The starting design is a 92-residue minibinder with four helices, set against a bacterial nucleotidyltransferase domain-containing protein. The structures and binding outcomes described here all come from modeling, and none has been measured.

Target sequence: MIRLKRLPANIEQKLPELSKKLEAHEKVSSFYIFGSLATGNLRPLSDLDFAILLSKGIPKENFFEIELNLRELIESTLKTEEFDLVVLNSAPPGFSYNVLKTGKLLFCKDREQLINFRERVVKYYLDFRYFRDQFTSAFLEGIGYCGRKDR

Starting binder: QVEDPQDELEDIFKDFFLSVLQGDGDAYDNFKSDVIDLFRQIEDPDELRYLLRQFRYYSFDFIDDDDDDDEDNKVLKDKFQNVFDELLDIYQ

Here is the predicted structure of the unmutated complex.
Amino acid sequence: MIRLKRLPANIEQKLPELSKKLEAHEKVSSFYIFGSLATGNLRPLSDLDFAILLSKGIPKENFFEIELNLRELIESTLKTEEFDLVVLNSAPPGFSYNVLKTGKLLFCKDREQLINFRERVVKYYLDFRYFRDQFTSAFLEGIGYCGRKDR
Amino acid sequence: QVEDPQDELEDIFKDFFLSVLQGDGDAYDNFKSDVIDLFRQIEDPDELRYLLRQFRYYSFDFIDDDDDDDEDNKVLKDKFQNVFDELLDIYQ
Repeated sequence: MIRLKRLPANIEQKLPELSKKLEAHEKVSSFYIFGSLATGNLRPLSDLDFAILLSKGIPKENFFEIELNLRELIESTLKTEEFDLVVLNSAPPGFSYNVLKTGKLLFCKDREQLINFRERVVKYYLDFRYFRDQFTSAFLEGIGYCGRKDR
Repeated sequence: QVEDPQDELEDIFKDFFLSVLQGDGDAYDNFKSDVIDLFRQIEDPDELRYLLRQFRYYSFDFIDDDDDDDEDNKVLKDKFQNVFDELLDIYQ
């Protein structure tokens, strides 16, 4: 979105150091990479995509401050601001489902938490997907779009 | 100052979803207005940047990534992109 700068050449070499620092952080429970980074197809203008599951018991009002702290840690380790970081605890279920489906788990400190999180995300996403087609059709009709006639 | 901007943003998306399913012809215009009004209440640049990221994540749920050729998805993406572009103008 605002990522017009090229990634530093040694990003993938720094991932083990980053993972170790995040694993040592008391408020981080699980760490994923996803997108081009997870598939090994990173390009100079690719997004770096990171996802974090925070430890149980952290109040929602603290998530913003914790994300800022984690962004600073990532920036100082990778020497770049060109990345996305998502806190899965408050992410929408469709986005979370995509991270779980396509991402690579680098560590997990609380297996029960992660299992419960995955089950909740999958259940909610499958329920939501059923209504998404109805939403799209109703939305397009409401704004006067009639593209389906061309089929 | 808004007490919990992310919760309010989530509620705006939920209201949009339900209004569209109920056939409200003003749903998109109301959604866009509500989002813009929320963002204009945020004074902290870090909080604005955070909330802008949340907008992108919530928008992602409405788009079927597996159907790149679907013109219906493309129209929907463009509508969310229009709101996003206006939010960037506030930020800049």

Binder helix 3 runs from the target's Phe64 and Glu67 to its Pro92, Gly94 and Phe95. Helices 1, 2 and 4 gather around a hydrophobic target patch centered on Phe135 and Phe139. Each step is compared with the template, meaning the best design so far, and mutations always refer to the binder.

## Step 1: D61E, D78S

Together, D61E and D78S are predicted to destabilize the complex. In helix 3, binder Asp61 hydrogen-bonds to the backbone of target Gly94 and Phe95. The longer Glu reaches target Phe128 but loses the Phe95 bond, a possible cost. Binder position 78 has no lasting target contact as Asp or Ser.

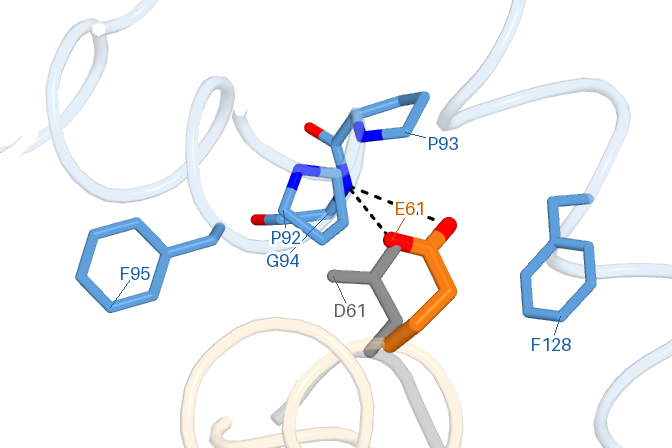
D61E beside target Pro92, Gly94, Phe95 and Phe128, with the old side chain gray, the new one orange and the target's residues blue. The close-ups each come from a single predicted structure, whose polar contacts are dashed; the text follows the consensus of the predictions, so the two can differ.

## Step 2: E47M, D61E

Pairing E47M with D61E leaves predicted stability about the same, so the template stays. Binder Met47, in helix 3, rests against target Phe64 as Glu did, and binder Glu61 repeats its earlier trade. Binder Glu10 gains a salt bridge to target Lys60. Small gains and losses may cancel.

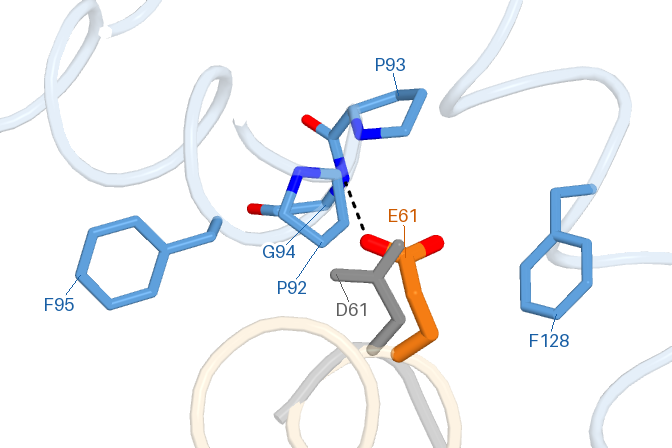
D61E with target Pro92, Gly94, Phe95 and Phe128.

## Step 3: F60L, D61E

The combination of F60L and D61E is predicted to destabilize the complex. The ring of binder Phe60 lies against target Gly94, Phe95 and Asn98, whereas Leu finds no steady partner. Binder Glu61 again lacks the Phe95 bond. The losses adjoin, and their effects cannot be separated.

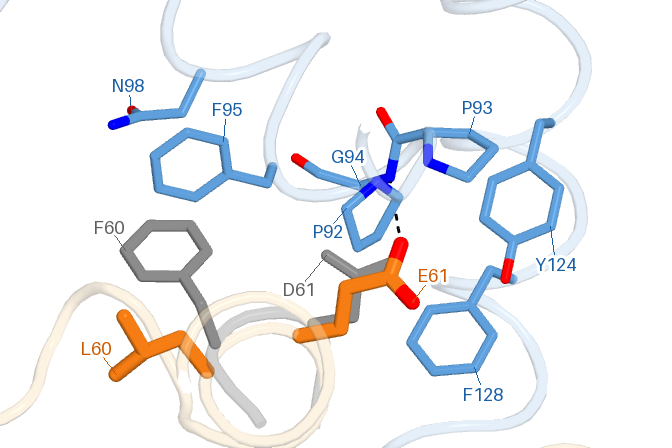
D61E and F60L near target Pro92, Gly94, Phe95 and Asn98.

## Step 4: R56S, L76F

With R56S and L76F, the complex is predicted to be less stable. Binder Phe76, in helix 4, keeps Leu's contacts with target Phe135 and Phe139 and adds Thr136, while binder Ser56 only grazes the target. Helix 3 gains contacts elsewhere, but its Asp61 stops packing against target Gly94. The added bulk may alter how the binder sits.

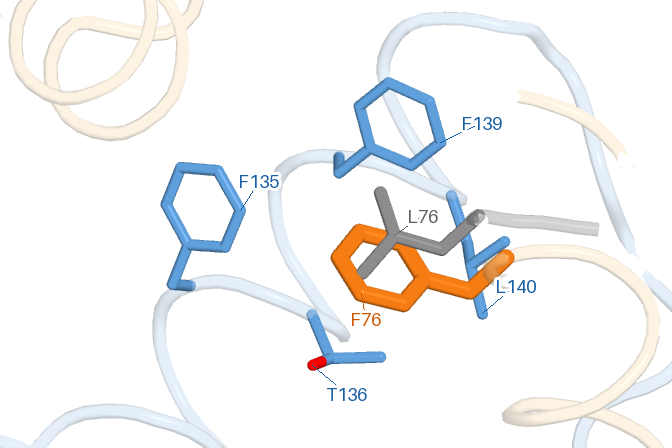
L76F among target Phe135, Thr136, Phe139 and Leu140.

## Step 5: D7W, D64T

Introducing D7W and D64T is predicted to destabilize the complex. Binder Trp7, in helix 1, cannot make Asp's salt bridge to target Lys60. In the loop after helix 3, Thr64 only brushes target Arg132, where Asp sat closely. Both mutations remove a negative charge beside a positive one, plausibly explaining the loss.

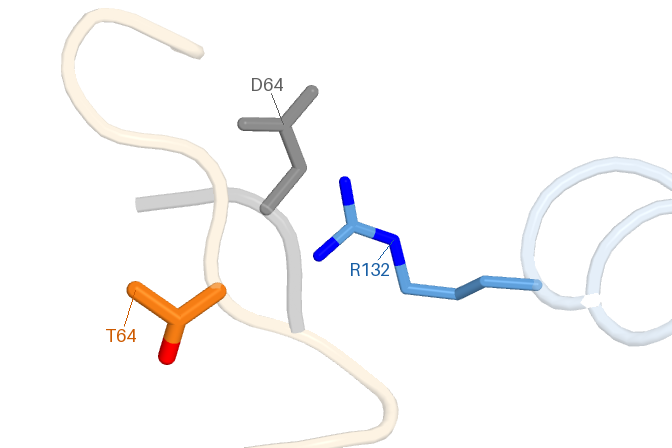
D64T next to target Arg132.

## Step 6: F16M, E47K, F62E

A large destabilization is predicted for F16M, E47K and F62E, and the binder shifts position. Its Met16, in helix 1, keeps target Phe135 but loses Phe139, while its Lys47 still meets target Phe64. Binder Glu62 leaves target Phe135 for Phe95. Replacing two rings on a hydrophobic patch, one with a charge, probably unseats the binder.

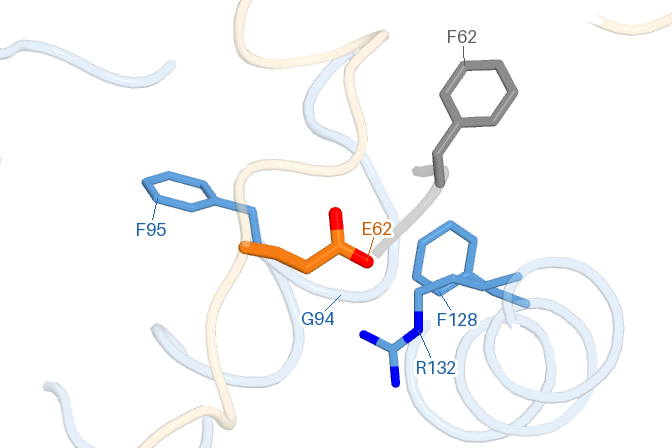
F62E near target Gly94, Phe95, Phe128 and Arg132, with the old binder laid onto the new pose.

## Step 7: Q6L, F60A, D61E

Q6L, F60A and D61E bring little change in predicted stability and are not kept. Binder Leu6 loses Gln's hydrogen bonds to target Ser90, and binder Ala60 has no steady contact. However, binder Glu61 now bonds to the backbone of both target Gly94 and Phe95, and binder Tyr58 bonds to that of Ser90. These contacts may compensate, and the Phe60 ring appears dispensable here.

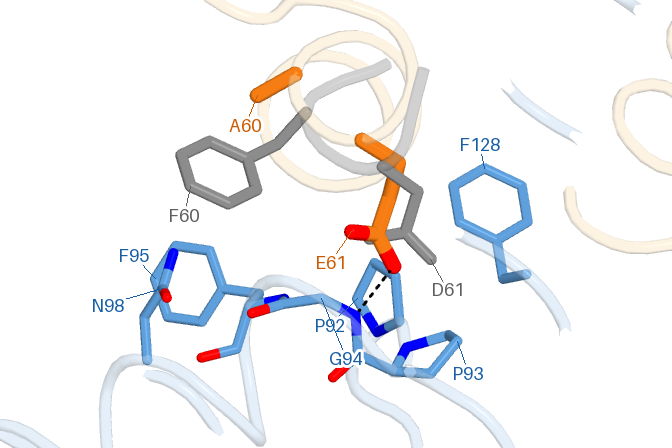
D61E and F60A beside target Pro92, Gly94, Phe95 and Phe128.

## Step 8: D64Q, V75W

Combining D64Q with V75W is predicted to destabilize the complex greatly. Binder Trp75, in helix 4, adds target Ile143 to Val's partners, Leu140 and Tyr145, while binder Gln64 loosens contact with target Arg132. Crowding or the lost charge could be responsible. Touching more of the target is no guarantee of a better fit.

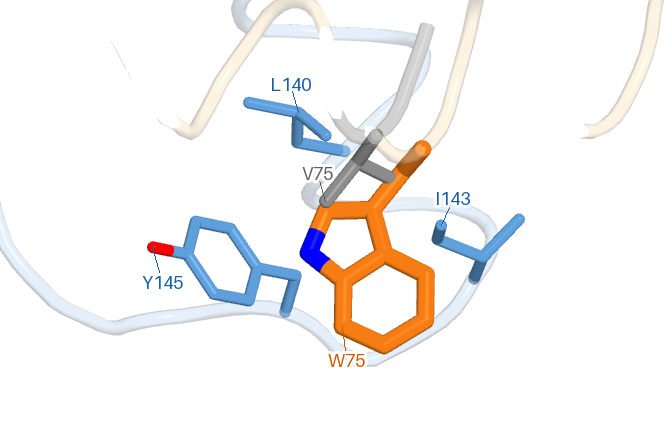
V75W against target Leu140, Ile143 and Tyr145.

## Step 9: E47M, K77A

E47M with K77A is predicted to stabilize the complex, and this design becomes the template. Binder Met47 offers target Phe64 an uncharged, hydrophobic neighbor, and binder Glu10 again pairs with target Lys60. Binder position 77 stays out of steady contact, though Ala may favor its helix. Since Met47 brought no net gain alongside D61E, neither mutation earns sole credit.

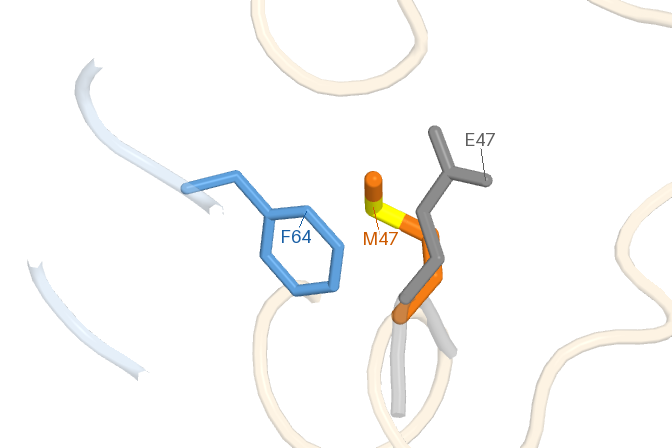
E47M against target Phe64.

## Step 10: R53S, F62A

Making R53S and F62A lowers the predicted stability of the complex. In helix 3, binder Ser53 gives up Arg's salt bridge to target Glu67, though it also removes a positive charge near target Arg71. Binder Ala62 hardly reaches the target, where Phe covered Phe128 and Phe135. Lost charge pairing and lost hydrophobic cover probably both contribute.

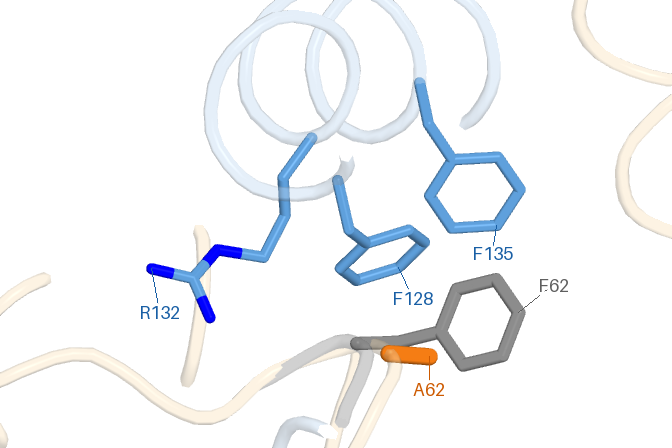
F62A near target Phe128, Arg132 and Phe135.

## Step 11: Y50F, R56T

Y50F and R56T are predicted to destabilize the complex severely, and no reliable binding arrangement emerges. In the template, binder Tyr50 lies against target Phe64 and Glu67, while binder Arg56 has no regular partner. The Tyr hydroxyl may suit this partly polar site, but the contacts do not explain so large an effect.

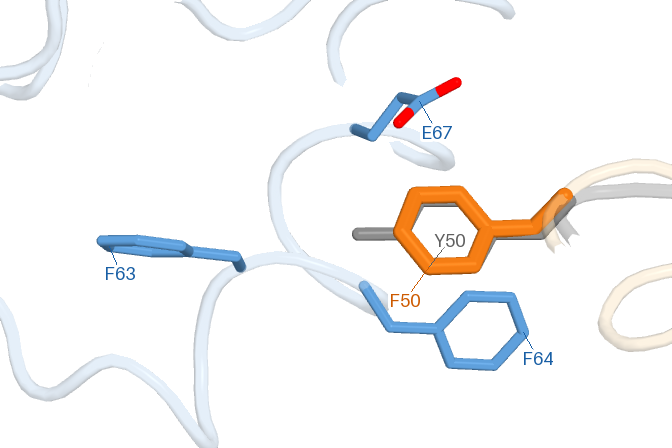
Y50F near target Phe63, Phe64 and Glu67, with the variant laid onto the earlier design's pose.

## Step 12: Q54H, Y58H, D61E, I63L

The set Q54H, Y58H, D61E and I63L is predicted to stabilize the complex, so all four enter the template. Binder His54 settles against target Ser90, whereas Gln only skimmed Glu67, and binder Gln6 gains a bond to the Ser90 backbone. Binder His58 keeps target Pro92, Glu61 keeps the Gly94 bond but not the Phe95 one, and Leu63, like Ile, just brushes target Arg132. A closer fit around Ser90 may outweigh the losses, which include binder Glu10's salt bridge.

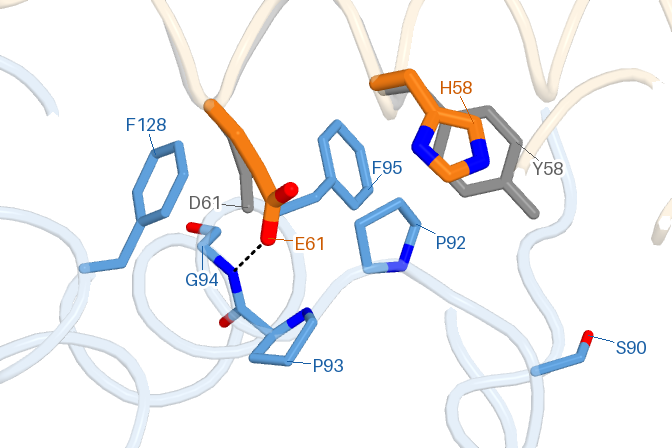
D61E and Y58H along target Ser90, Pro92, Gly94 and Phe95.

## Step 13: R53Q, Y57E, F60W, E61L

Predicted stability falls sharply with R53Q, Y57E, F60W and E61L. Binder Gln53 loses the salt bridge to target Glu67. Binder Glu57 drops Tyr's bond to the target Leu85 backbone and puts a charge against hydrophobic Val86, Pro92 and Phe95. Binder Trp60 adds contact with target Gly94, but Leu61 cannot hydrogen-bond to it. Much of the packing survives, suggesting that the polar pairings matter.

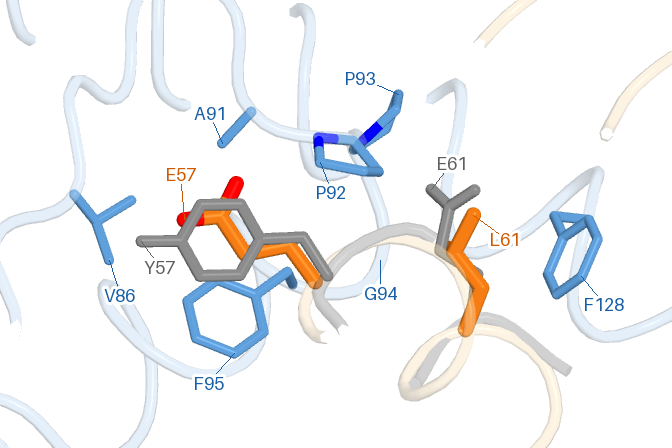
E61L and Y57E near target Val86, Pro92, Gly94 and Phe95.

## Step 14: V20F, Y28S, H54Y, R56M

V20F, Y28S, H54Y and R56M are together predicted to destabilize the complex heavily, leaving its arrangement uncertain. In the template, binder Val20 nestles among target Phe135, Ala138 and Phe139, and binder Tyr28 also covers Phe139. Phe may be too large at the first site and Ser too small at the second. The effects of replacing binder His54, beside target Ser90, and the unpaired Arg56 remain unclear.

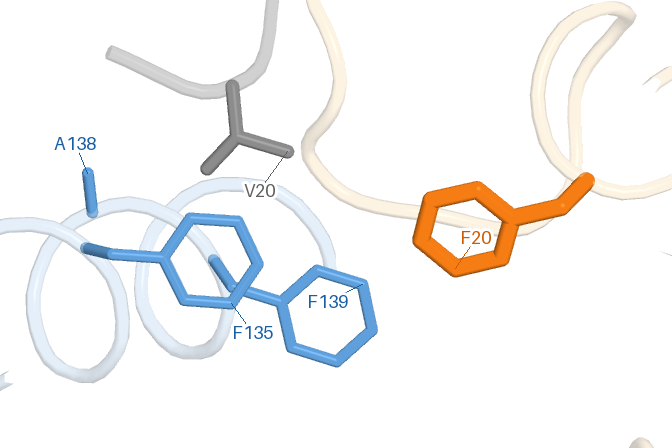
V20F among target Phe135, Ala138 and Phe139, with the variant laid onto the earlier design's pose.

## Step 15: F16V, H58V, F60L

For F16V, H58V and F60L, the prediction is a much less stable complex. Binder Val16 loses target Phe139 and scarcely reaches Phe135. Binder Val58 still meets target Pro92, but Leu60 only grazes target Phe95, and binder Tyr57 loses its backbone partner, Leu85. As in step 6, removing the Phe16 ring is a likely contributor.

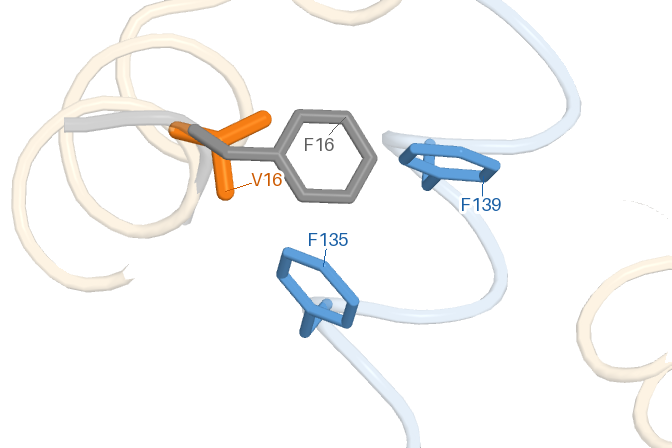
F16V beside target Phe135 and Phe139.

## Step 16: S19A, F84Y

S19A and F84Y leave the complex about as stable as the template in the prediction, and are set aside. Neither binder position, in helices 1 and 4 respectively, holds a target contact before or after, consistent with the neutral result.

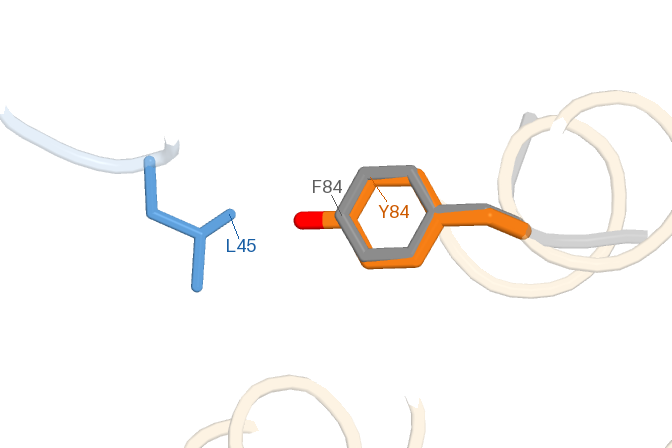
F84Y shown with target Leu45.

## Step 17: Q6N, Y50I

The pair Q6N and Y50I is predicted to destabilize the complex. Binder Asn6, shorter than Gln, loses the bond to the target Ser90 backbone. Binder Ile50 still contacts target Phe64 and Glu67, but may fit them less well without Tyr's ring and hydroxyl.

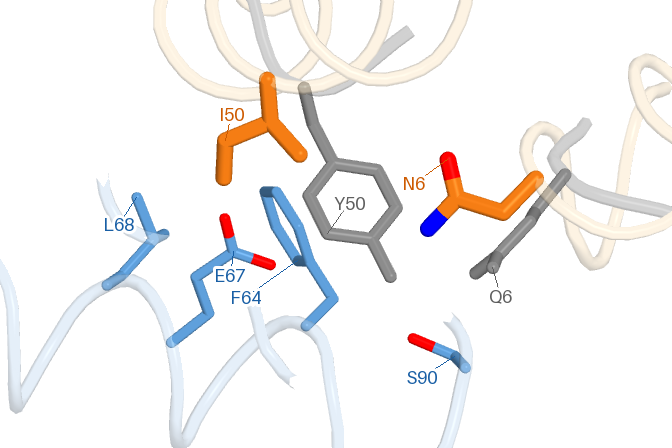
Y50I and Q6N with target Phe64, Glu67, Leu68 and Ser90.

## Step 18: F60L, F62L, D65L

F60L, F62L and D65L are predicted to stabilize the complex and are carried forward. Binder Leu60 keeps target Phe95 but releases Asn98, which Leu65 in the binder's loop now covers, where Asp had no steady partner. Binder Leu62 contacts target Phe128 as well as Phe135. F60L accompanied losses in steps 3 and 15, so the benefit probably depends on these neighbors.

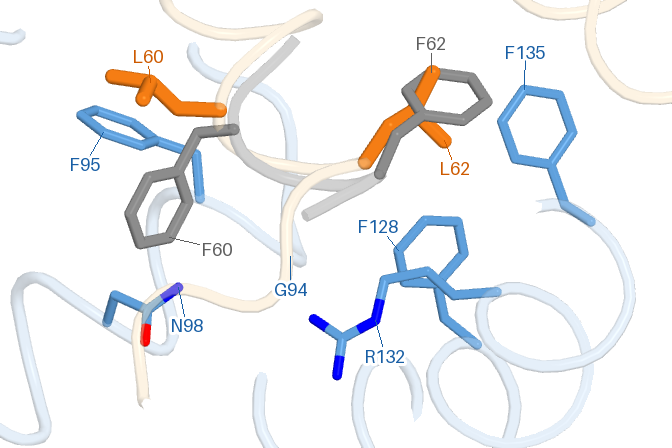
F62L and F60L near target Phe95, Asn98, Phe128 and Phe135.

## What the predictions favor

The best design combines the mutations of steps 9, 12 and 18. Its interface is modeled with confidence, and its complex is predicted to be far more stable than the starting one.

Final binder: QVEDPQDELEDIFKDFFLSVLQGDGDAYDNFKSDVIDLFRQIEDPDMLRYLLRHFRYHSLELLDLDDDDDEDNKVLADKFQNVFDELLDIYQ

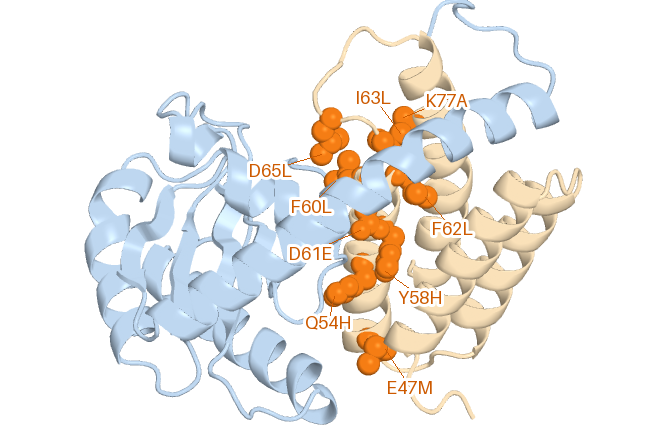
The whole final complex, with the target pale blue, the binder pale orange and side chains that differ from the start as orange spheres.

Although no mutation was tested alone, the predictions favor well-fitted hydrophobic cover over target Phe128, Phe135 and Phe139. The binder supplies it with Phe at 16 and 17, Val at 20, Tyr at 28, and Leu at 21, 62 and 76. Along helix 3, they favor binder Met47 and Tyr50 at target Phe64, His54 at Ser90, and Tyr57 bonding to the Leu85 backbone. Binder Leu60 and Leu65 share target Phe95 and Asn98.

The favored polar anchors are Asp or Glu at binder position 61 for the target Gly94 backbone, binder Arg53 for target Glu67, and binder Asp7 and Asp64 for target Lys60 and Arg132. The predictions argue against removing these anchors, shrinking binder Phe16, placing a charge at 57 or 62, and putting large rings at 20, 75 or 76.